Client: How does a small binder grip a site where tyrosine and proline rings sit among lysines and exposed backbone, mixing greasy, charged and hydrogen-bonding chemistry? My target is a Cryptococcaceae glutaredoxin.

Target sequence: MSAEIKQLVDKTIKENKAVVFSKSYCPYCKKAKSYLGEDTSDIAILELDERDDGSAIQAYLKELNGQGTVPHVYLNQEFIGGSSDLLKLSHDQIKKKISA

Starting 74-residue minibinder: NIFQNFFQDFQNNPDDILKEPEELFEEAVEIAVEHAESRRELRRFFRRVRRVLRRRRGMRRLLRRIRRLRRRVL

In silico complex, binder last:
């Protein structure tokens, strides 16, 4: 895992209230983005299948979170999990996390 | 390539993928197979999918749907 990948991921999480590490074709990712989009229009989305460094980013995220697949959802620097984990949160809970 | 990307994710992380609702898995497979480059790749993919699903409880409905999808594309 390169220092550049670590810096990119850490910076993305730090600088954005909502982050989805995603793959553009993935139904799980589309569901997560749609659900989160009801609460905020300001979502940082990295489509890993459309990036040359996508595999390296996915590997780093697996190391961080123990989850090998997308999406990885972050709200206000907190790792929420994947699609099913995000959907367990109400829209009020999501808005509170983003605002904190 | 979308097919290779999904196939690799499934091979390396089957439990992460299969914890989600079966409808989403079936949809992901339908998208992926549209981008396969050969029938040999498709046969390898479906063989792997069947092997993984047969080891898990409660997958009979999904196995039947995957078999139907395989017949449609092969």
């Amino acid at each position: 895992m390169s220092a550049e990948i670590k810096q990119l991921v850490d910076k993305t999480i730090k600088e954005n209230k909502a982050v989805v590490f995603s793959k553009s074709y993935c139904p799980y990712c589309k569901k997560a983005k749609s659900y989160l989009g009801e609460d905020t229009s300001d979502i940082a989305i990295l489509e890993l299948d459309e990036r040359d460094d996508g595999s390296a980013i996915q590997a780093y995220l697996k190391e961080l979170n123990g989850q090998g697949t997308v999406p990885h959802v972050y709200l206000n620097q907190e790792f929420i999990g994947g699609s099913s984990d995000l959907l367990k949160l109400s829209h009020d809970q999501i808005k509170k996390k983003i605002s904190a | 390539n979308i097919f290779q990307n999904f196939f690799q994710d499934f091979q390396n992380n089957p439990d992460d993928i299969l914890k989600e609702p079966e409808e989403l898995f079936e949809e992901a497979v339908e998208i992926a197979v549209e981008h396969a480059e050969s029938r040999r790749e498709l046969r390898r993919f479906f063989r792997r999918v069947r092997r993984v699903l047969r080891r898990r409880r409660g997958m009979r409905r999904l196995l039947r749907r995957i078999r139907r999808l395989r017949r449609r594309v092969l």

Consultant: It has to cover nonpolar surface without stranding polar groups. All structures and outcomes here are computed predictions, not measurements. Every change is in the binder, and each variant is compared with the parent, the best design so far.

Client: Binder D16, in helix 2, hydrogen-bonds to the target's G68 backbone and rests on its T69. Is D16R likely to gain or lose affinity?

Consultant: Likely to lose a great deal. No reliable pose emerges. Long, positive arginine probably cannot replace a short acceptor beside that backbone.

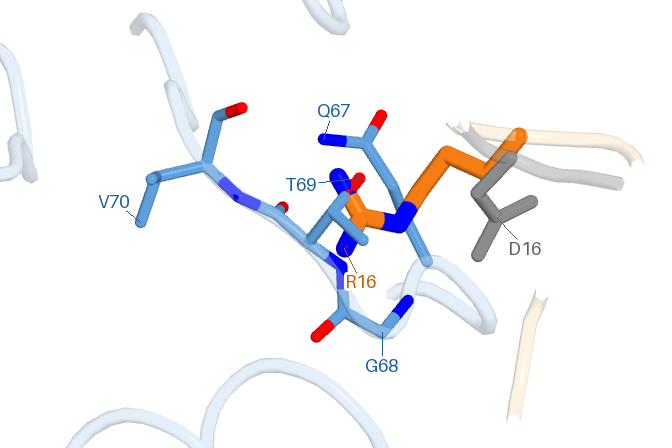
D16R on the parent's pose near target G68 and T69, with the old side chain gray, the new one orange and target residues blue. These views use one predicted model apiece and draw its polar contacts as dashes; the description keeps to bonds found in a majority of the models.

Client: Binder loop residue N13 hydrogen-bonds to target K62 and G68, while loop residue E20 leans on target Y28. Say whether N13E/E20D raises predicted binding.

Consultant: It doesn't; it lowers it sharply, leaving the placement uncertain. Losing the amide's hydrogen-bond donor or shortening the acid could be responsible.

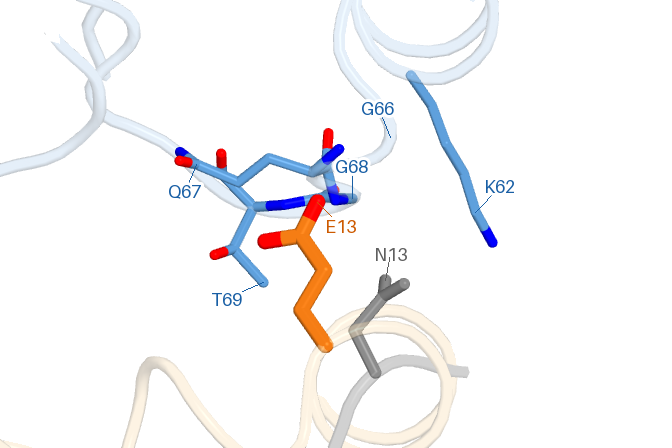
N13E on the parent's pose, beside target K62, G68 and T69.

Client: Binder F6, in helix 1, only grazes target Y25. Does F6V enhance binding?

Consultant: No, predicted binding is essentially unaltered. Valine grazes the same ring, suggesting phenylalanine adds little. Binder D9 loses its salt bridge to target K23, at no evident cost.

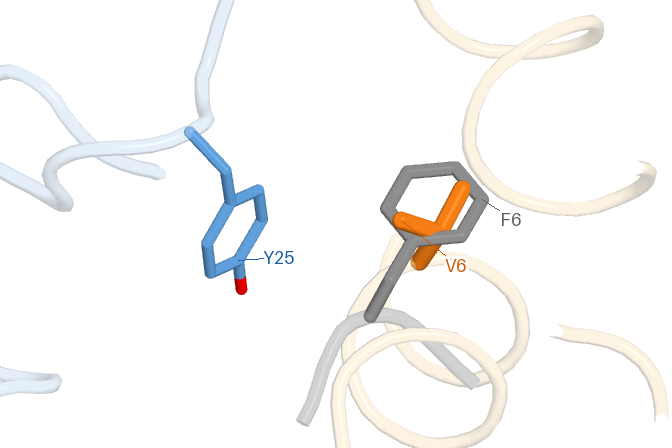
F6V beside target Y25.

Client: Binder E20 touches target Y28, and E27, in helix 3, lies against target P27. Is E20Y/E27P an upgrade?

Consultant: No, it's a large predicted downgrade, without a trustworthy pose. Proline may disrupt the helix, or tyrosine may crowd the loop.

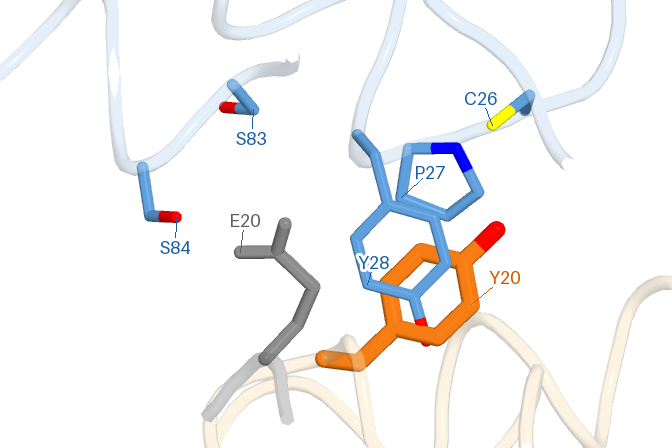
E20Y on the parent's pose, near target Y28, S83 and S84.

Client: I'm deciding whether to order N5Y/E27K. Binder N5, in helix 1, hydrogen-bonds to target K23 and Y25; binder E27 meets target P27. Better or worse?

Consultant: Much worse; predicted binding drops and the docking is unresolved. Tyrosine may not fit asparagine's bonding geometry, and lysine adds positive charge near target lysines.

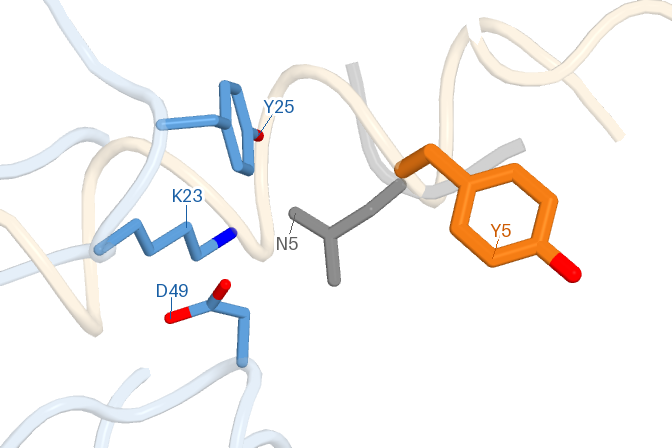
N5Y on the parent's pose, near target K23 and Y25.

Client: Binder K19, in helix 2, skims target Q67, S84 and D85; I31, in helix 3, sits on target P27. Assess K19R/I31E.

Consultant: Likely to lose affinity. The arginine skims target Q67, and the glutamate keeps the proline contact while forming a salt bridge with target K30. However, binder N5 loses its hydrogen bonds, so the new pairing may come at the expense of fit elsewhere.

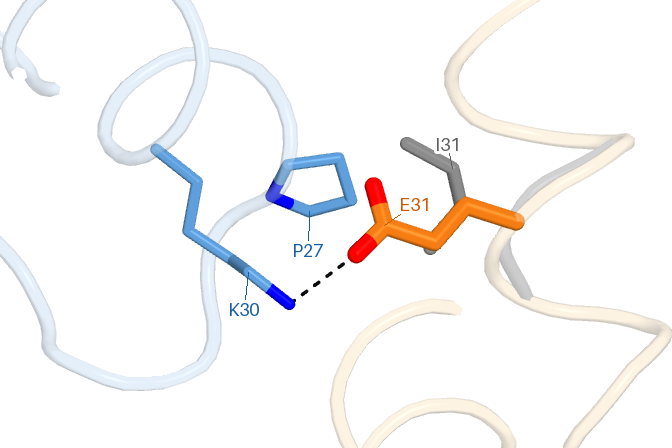
I31E near target P27 and K30, with the parent laid onto the variant's pose.

Client: At those same positions, say whether K19T/I31V raises binding.

Consultant: It doesn't; predicted binding falls, with no dependable pose. Valine may cover the target proline less well, though threonine, a poor helix former, could also matter.

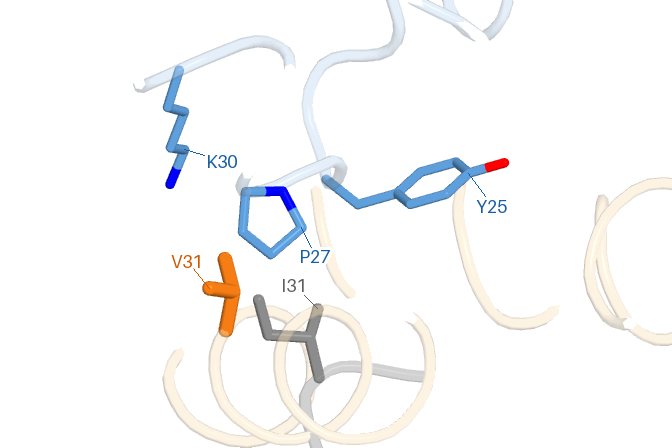
I31V near target Y25, P27 and K30.

Client: Binder L24, in helix 3, presses on target Y28. Does L24Y enhance binding?

Consultant: No, it reduces modelled binding. Tyrosine reaches target P27 and Y28, but the binder shifts, gaining some contacts and losing its N5 hydrogen bonds. The ring may be too bulky for the original arrangement.

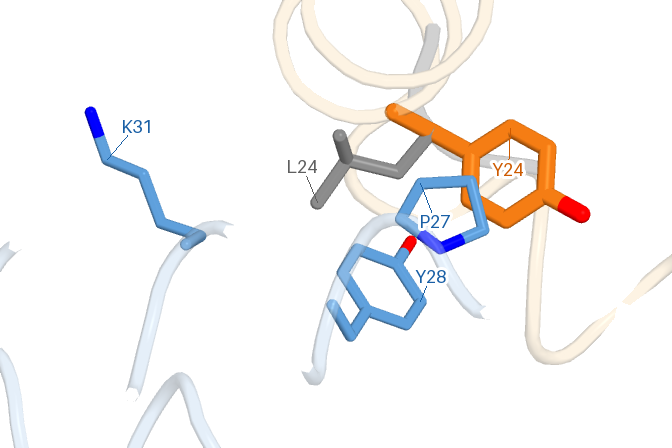
L24Y among target P27, Y28 and K31.

Client: Is E27W alone, replacing the binder glutamate against target P27, an upgrade?

Consultant: No, it's a severe predicted downgrade. No convincing complex forms, so the cause is uncertain: tryptophan may be too large, or the negative charge may be missed.

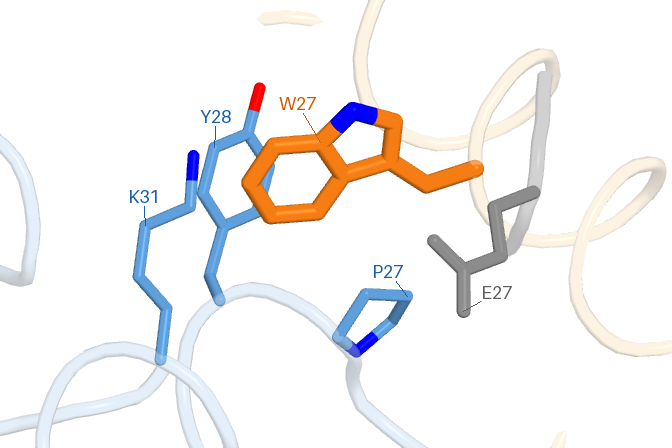
E27W near target P27, Y28 and K31.

Client: Binder I17, in helix 2, contacts target T69. If I order I17F, should I expect better or worse?

Consultant: Better; predicted binding improves, and this becomes the parent. Phenylalanine spans target T69 and Y28, plausibly filling space that isoleucine cannot reach. Binder E20 also gains a hydrogen bond to target S84, and binder L24 reaches target P27.

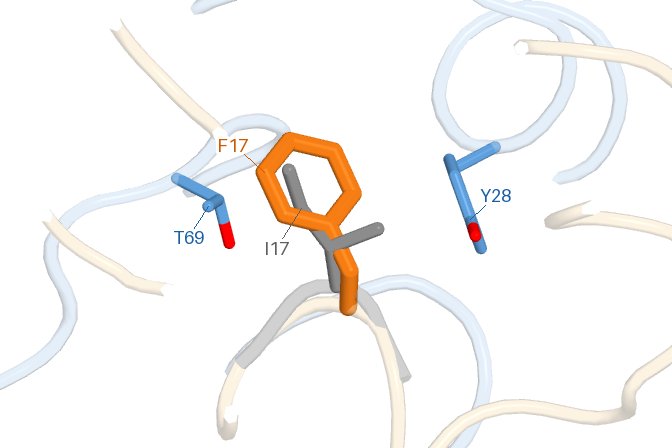
I17F beside target Y28 and T69.

Client: Binder L24 now touches target P27, Y28 and K31. Is L24D likely to gain or lose affinity?

Consultant: Likely neither; affinity probably holds, and the parent stays. Aspartate gives up target P27, keeps the other two and forms a salt bridge with the lysine, apparently an even trade.

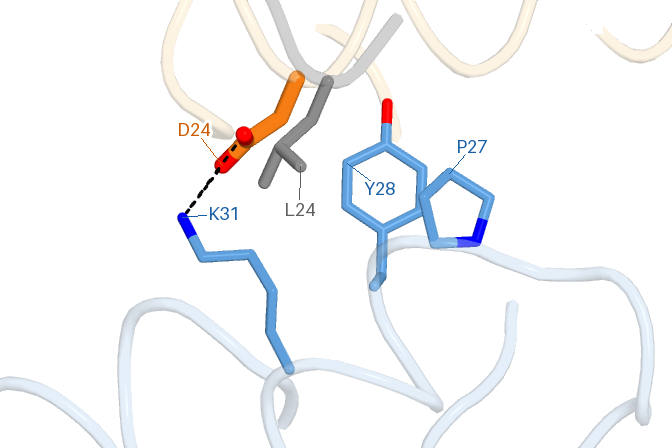
L24D among target P27, Y28 and K31.

Client: Binder L24 and E27 both border target P27. Say whether L24M/E27F raises binding.

Consultant: It doesn't; computed binding falls steeply, with no settled pose. The resemblance to E27W suggests that an aromatic ring suits binder position 27 poorly, though methionine's effect isn't isolated.

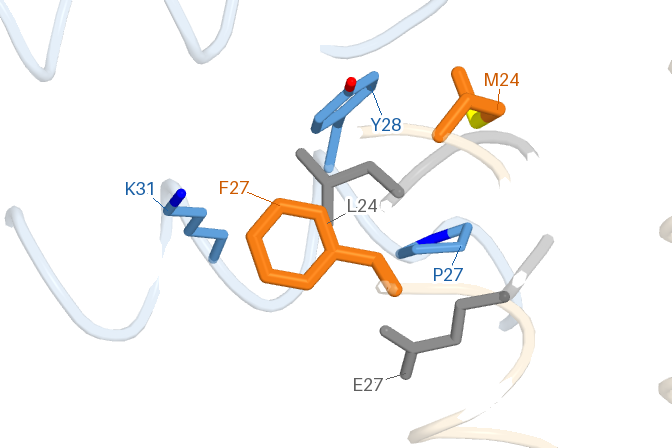
L24M/E27F near target P27, Y28 and K31.

Client: Binder D16 bonds to the target's G68 backbone, and binder E20 to both backbone and side chain of target S84. Does D16H/E20D enhance binding?

Consultant: No, it greatly reduces predicted binding, and the placement is unreliable. Hydrogen bonds need precise distances, which either a histidine ring or a shorter acid could upset.

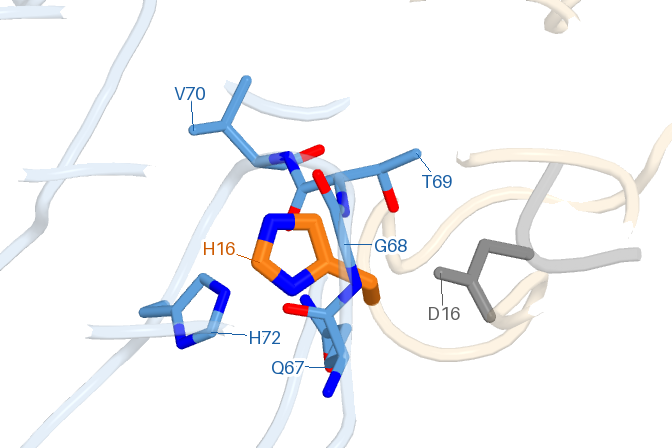
D16H on the parent's pose, near target Q67, G68 and T69.

Client: Binder F6 brushes target Y25, and binder L24 covers target P27, Y28 and K31. Is F6M/L24D an upgrade?

Consultant: Yes, it's a predicted upgrade, and both changes carry forward. Methionine settles against target Y25, and aspartate pairs with target K31, though binder E20 loses a hydrogen bond to target S84. Since L24D alone is neutral, flexible methionine probably makes the difference, by itself or together with the aspartate.

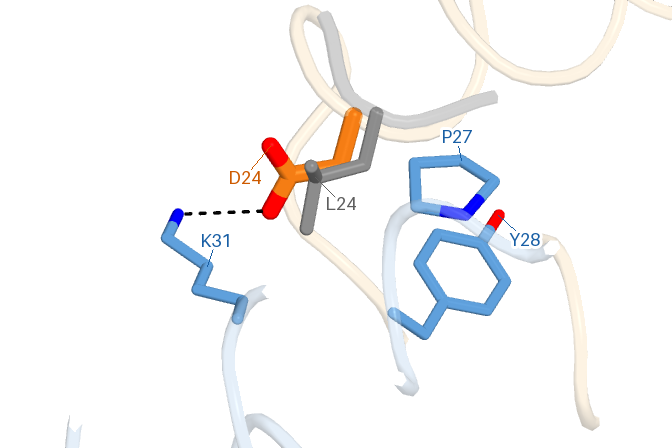
L24D, from F6M/L24D, beside target P27, Y28 and K31.

Client: Binder D9, in helix 1, pairs with target K23 and hydrogen-bonds to target Q58; binder F17 spans target Y28 and T69. Would ordering D9S/F17R get me better or worse binding?

Consultant: Far worse, by prediction, with no credible pose. Serine cannot supply the charge and arginine is a poor substitute for a nonpolar ring, so either could hurt.

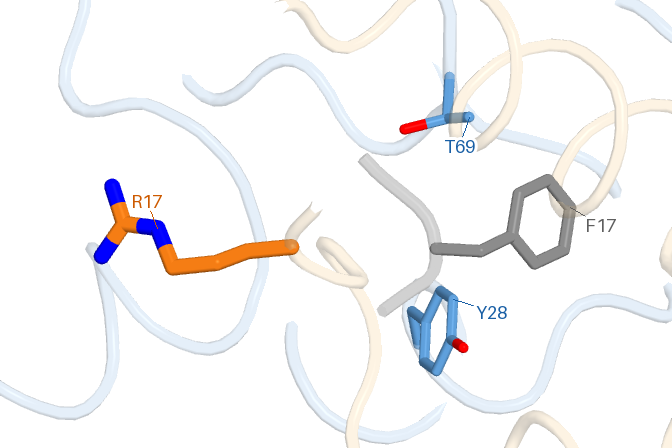
F17R on the parent's pose, beside target Y28 and T69.

Client: Binder A28, in helix 3, touches target P27, while R70, in helix 5, has no consistent target contact. Assess A28W/R70E.

Consultant: Likely to gain affinity, making this the parent. Tryptophan covers target P27 and Y28, and binder E20 regains its bond to target S84. Broader ring packing is a plausible reason, but the charge reversal could contribute, and neither change is tried alone.

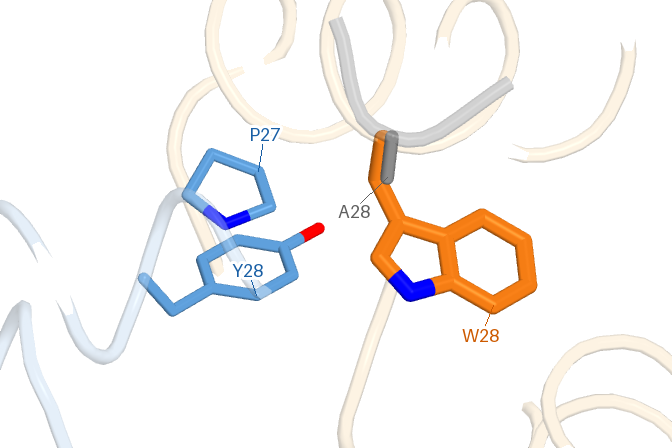
A28W beside target P27 and Y28.

Client: Binder D9 engages target K23 and Q58, and binder E20 engages target Y28 and S84. Say whether D9L/E20Q raises binding.

Consultant: It doesn't; expected binding plunges, and the pose is undetermined. Both changes remove negative charge facing a lysine-bearing surface, and leucine's side chain cannot hydrogen-bond, which may explain it.

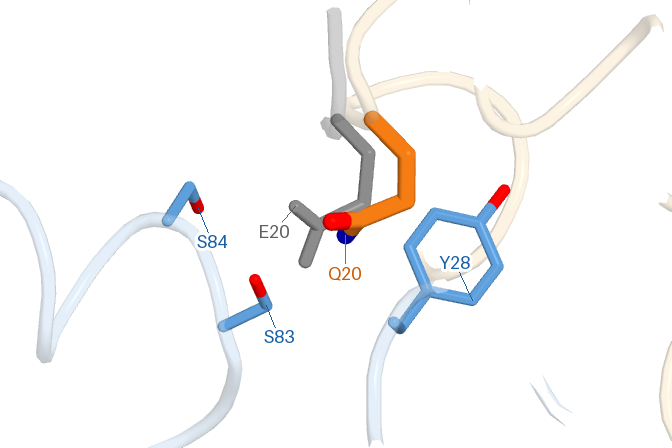
E20Q on the parent's pose, near target Y28, S83 and S84.

Client: Binder I31 still rests on target P27. Does I31W enhance binding?

Consultant: No, it reduces predicted binding heavily. Tryptophan leaves the proline for target Y25, touching it and hydrogen-bonding to its backbone. Those contacts apparently cannot replace isoleucine's fit.

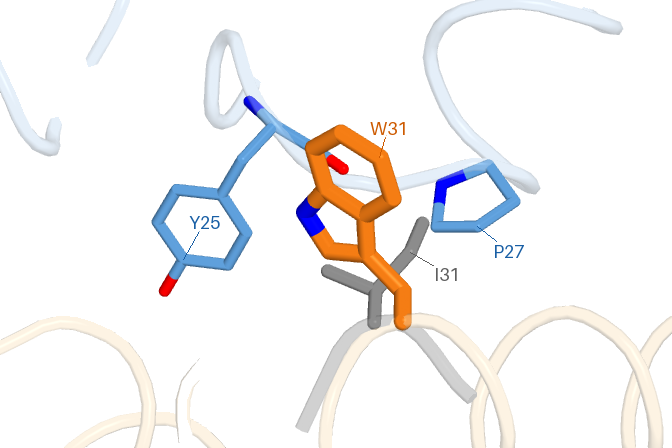
I31W near target Y25 and P27.

Client: Is E27G, removing a binder side chain that lies against target P27, an upgrade?

Consultant: No, it's a predicted downgrade. Glycine hardly reaches the proline, lacks the charge and may loosen the helix.

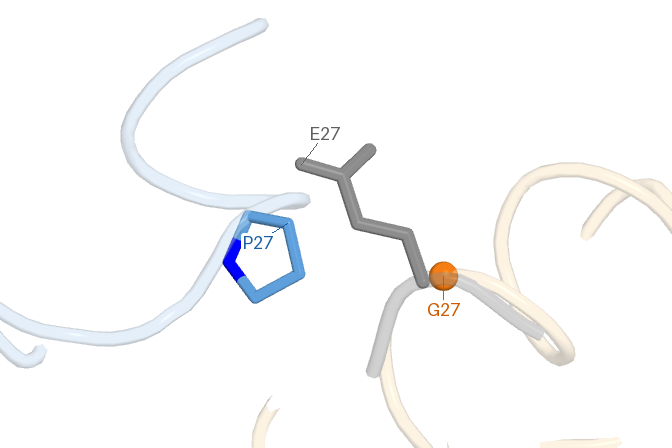
E27G beside target P27.

Client: Which design comes out best, and what does this target want?

Consultant: The best carries F6M/I17F/L24D/A28W/R70E. Its modelled interface is confident, and it is predicted to bind far better than the start.

Final sequence: NIFQNMFQDFQNNPDDFLKEPEEDFEEWVEIAVEHAESRRELRRFFRRVRRVLRRRRGMRRLLRRIRRLERRVL

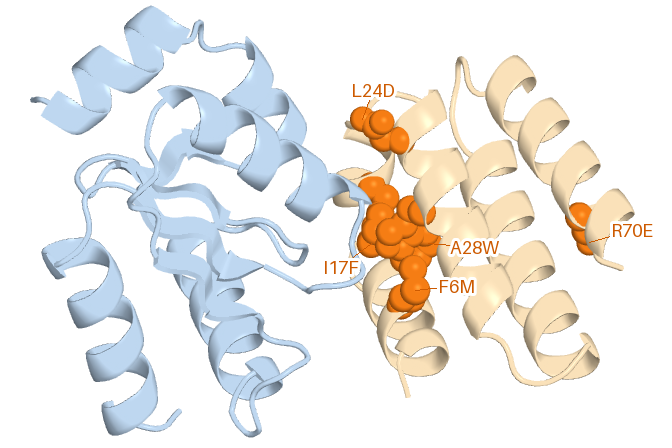
The final complex, with the target pale blue, the binder pale orange and side chains that differ from the start as orange spheres.

Consultant: The predictions favor fitted nonpolar cover for the target's rings. Binder I2 and M6 lie on target Y25, binder F17 spans target Y28 and T69, and binder W28 and I31 cover target P27, with the tryptophan also reaching target Y28.

Around that, they favor keeping the binder's polar partners: D9 for target K23 and Q58, N13 for target K62, D16 for the target's G68 backbone, and E20 for target S84. Of these, only D16 is changed alone, so the case for the others is less direct. Binder position 24 accepts an aspartate facing target K31, and position 27 does best as glutamate among the residues tried.

They disfavor aromatic bulk at binder positions 24, 27 and 31, arginine at 16 and glycine at 27. Extra size seems to help only where there is room, and a new salt bridge or hydrogen bond does not by itself mean stronger predicted binding.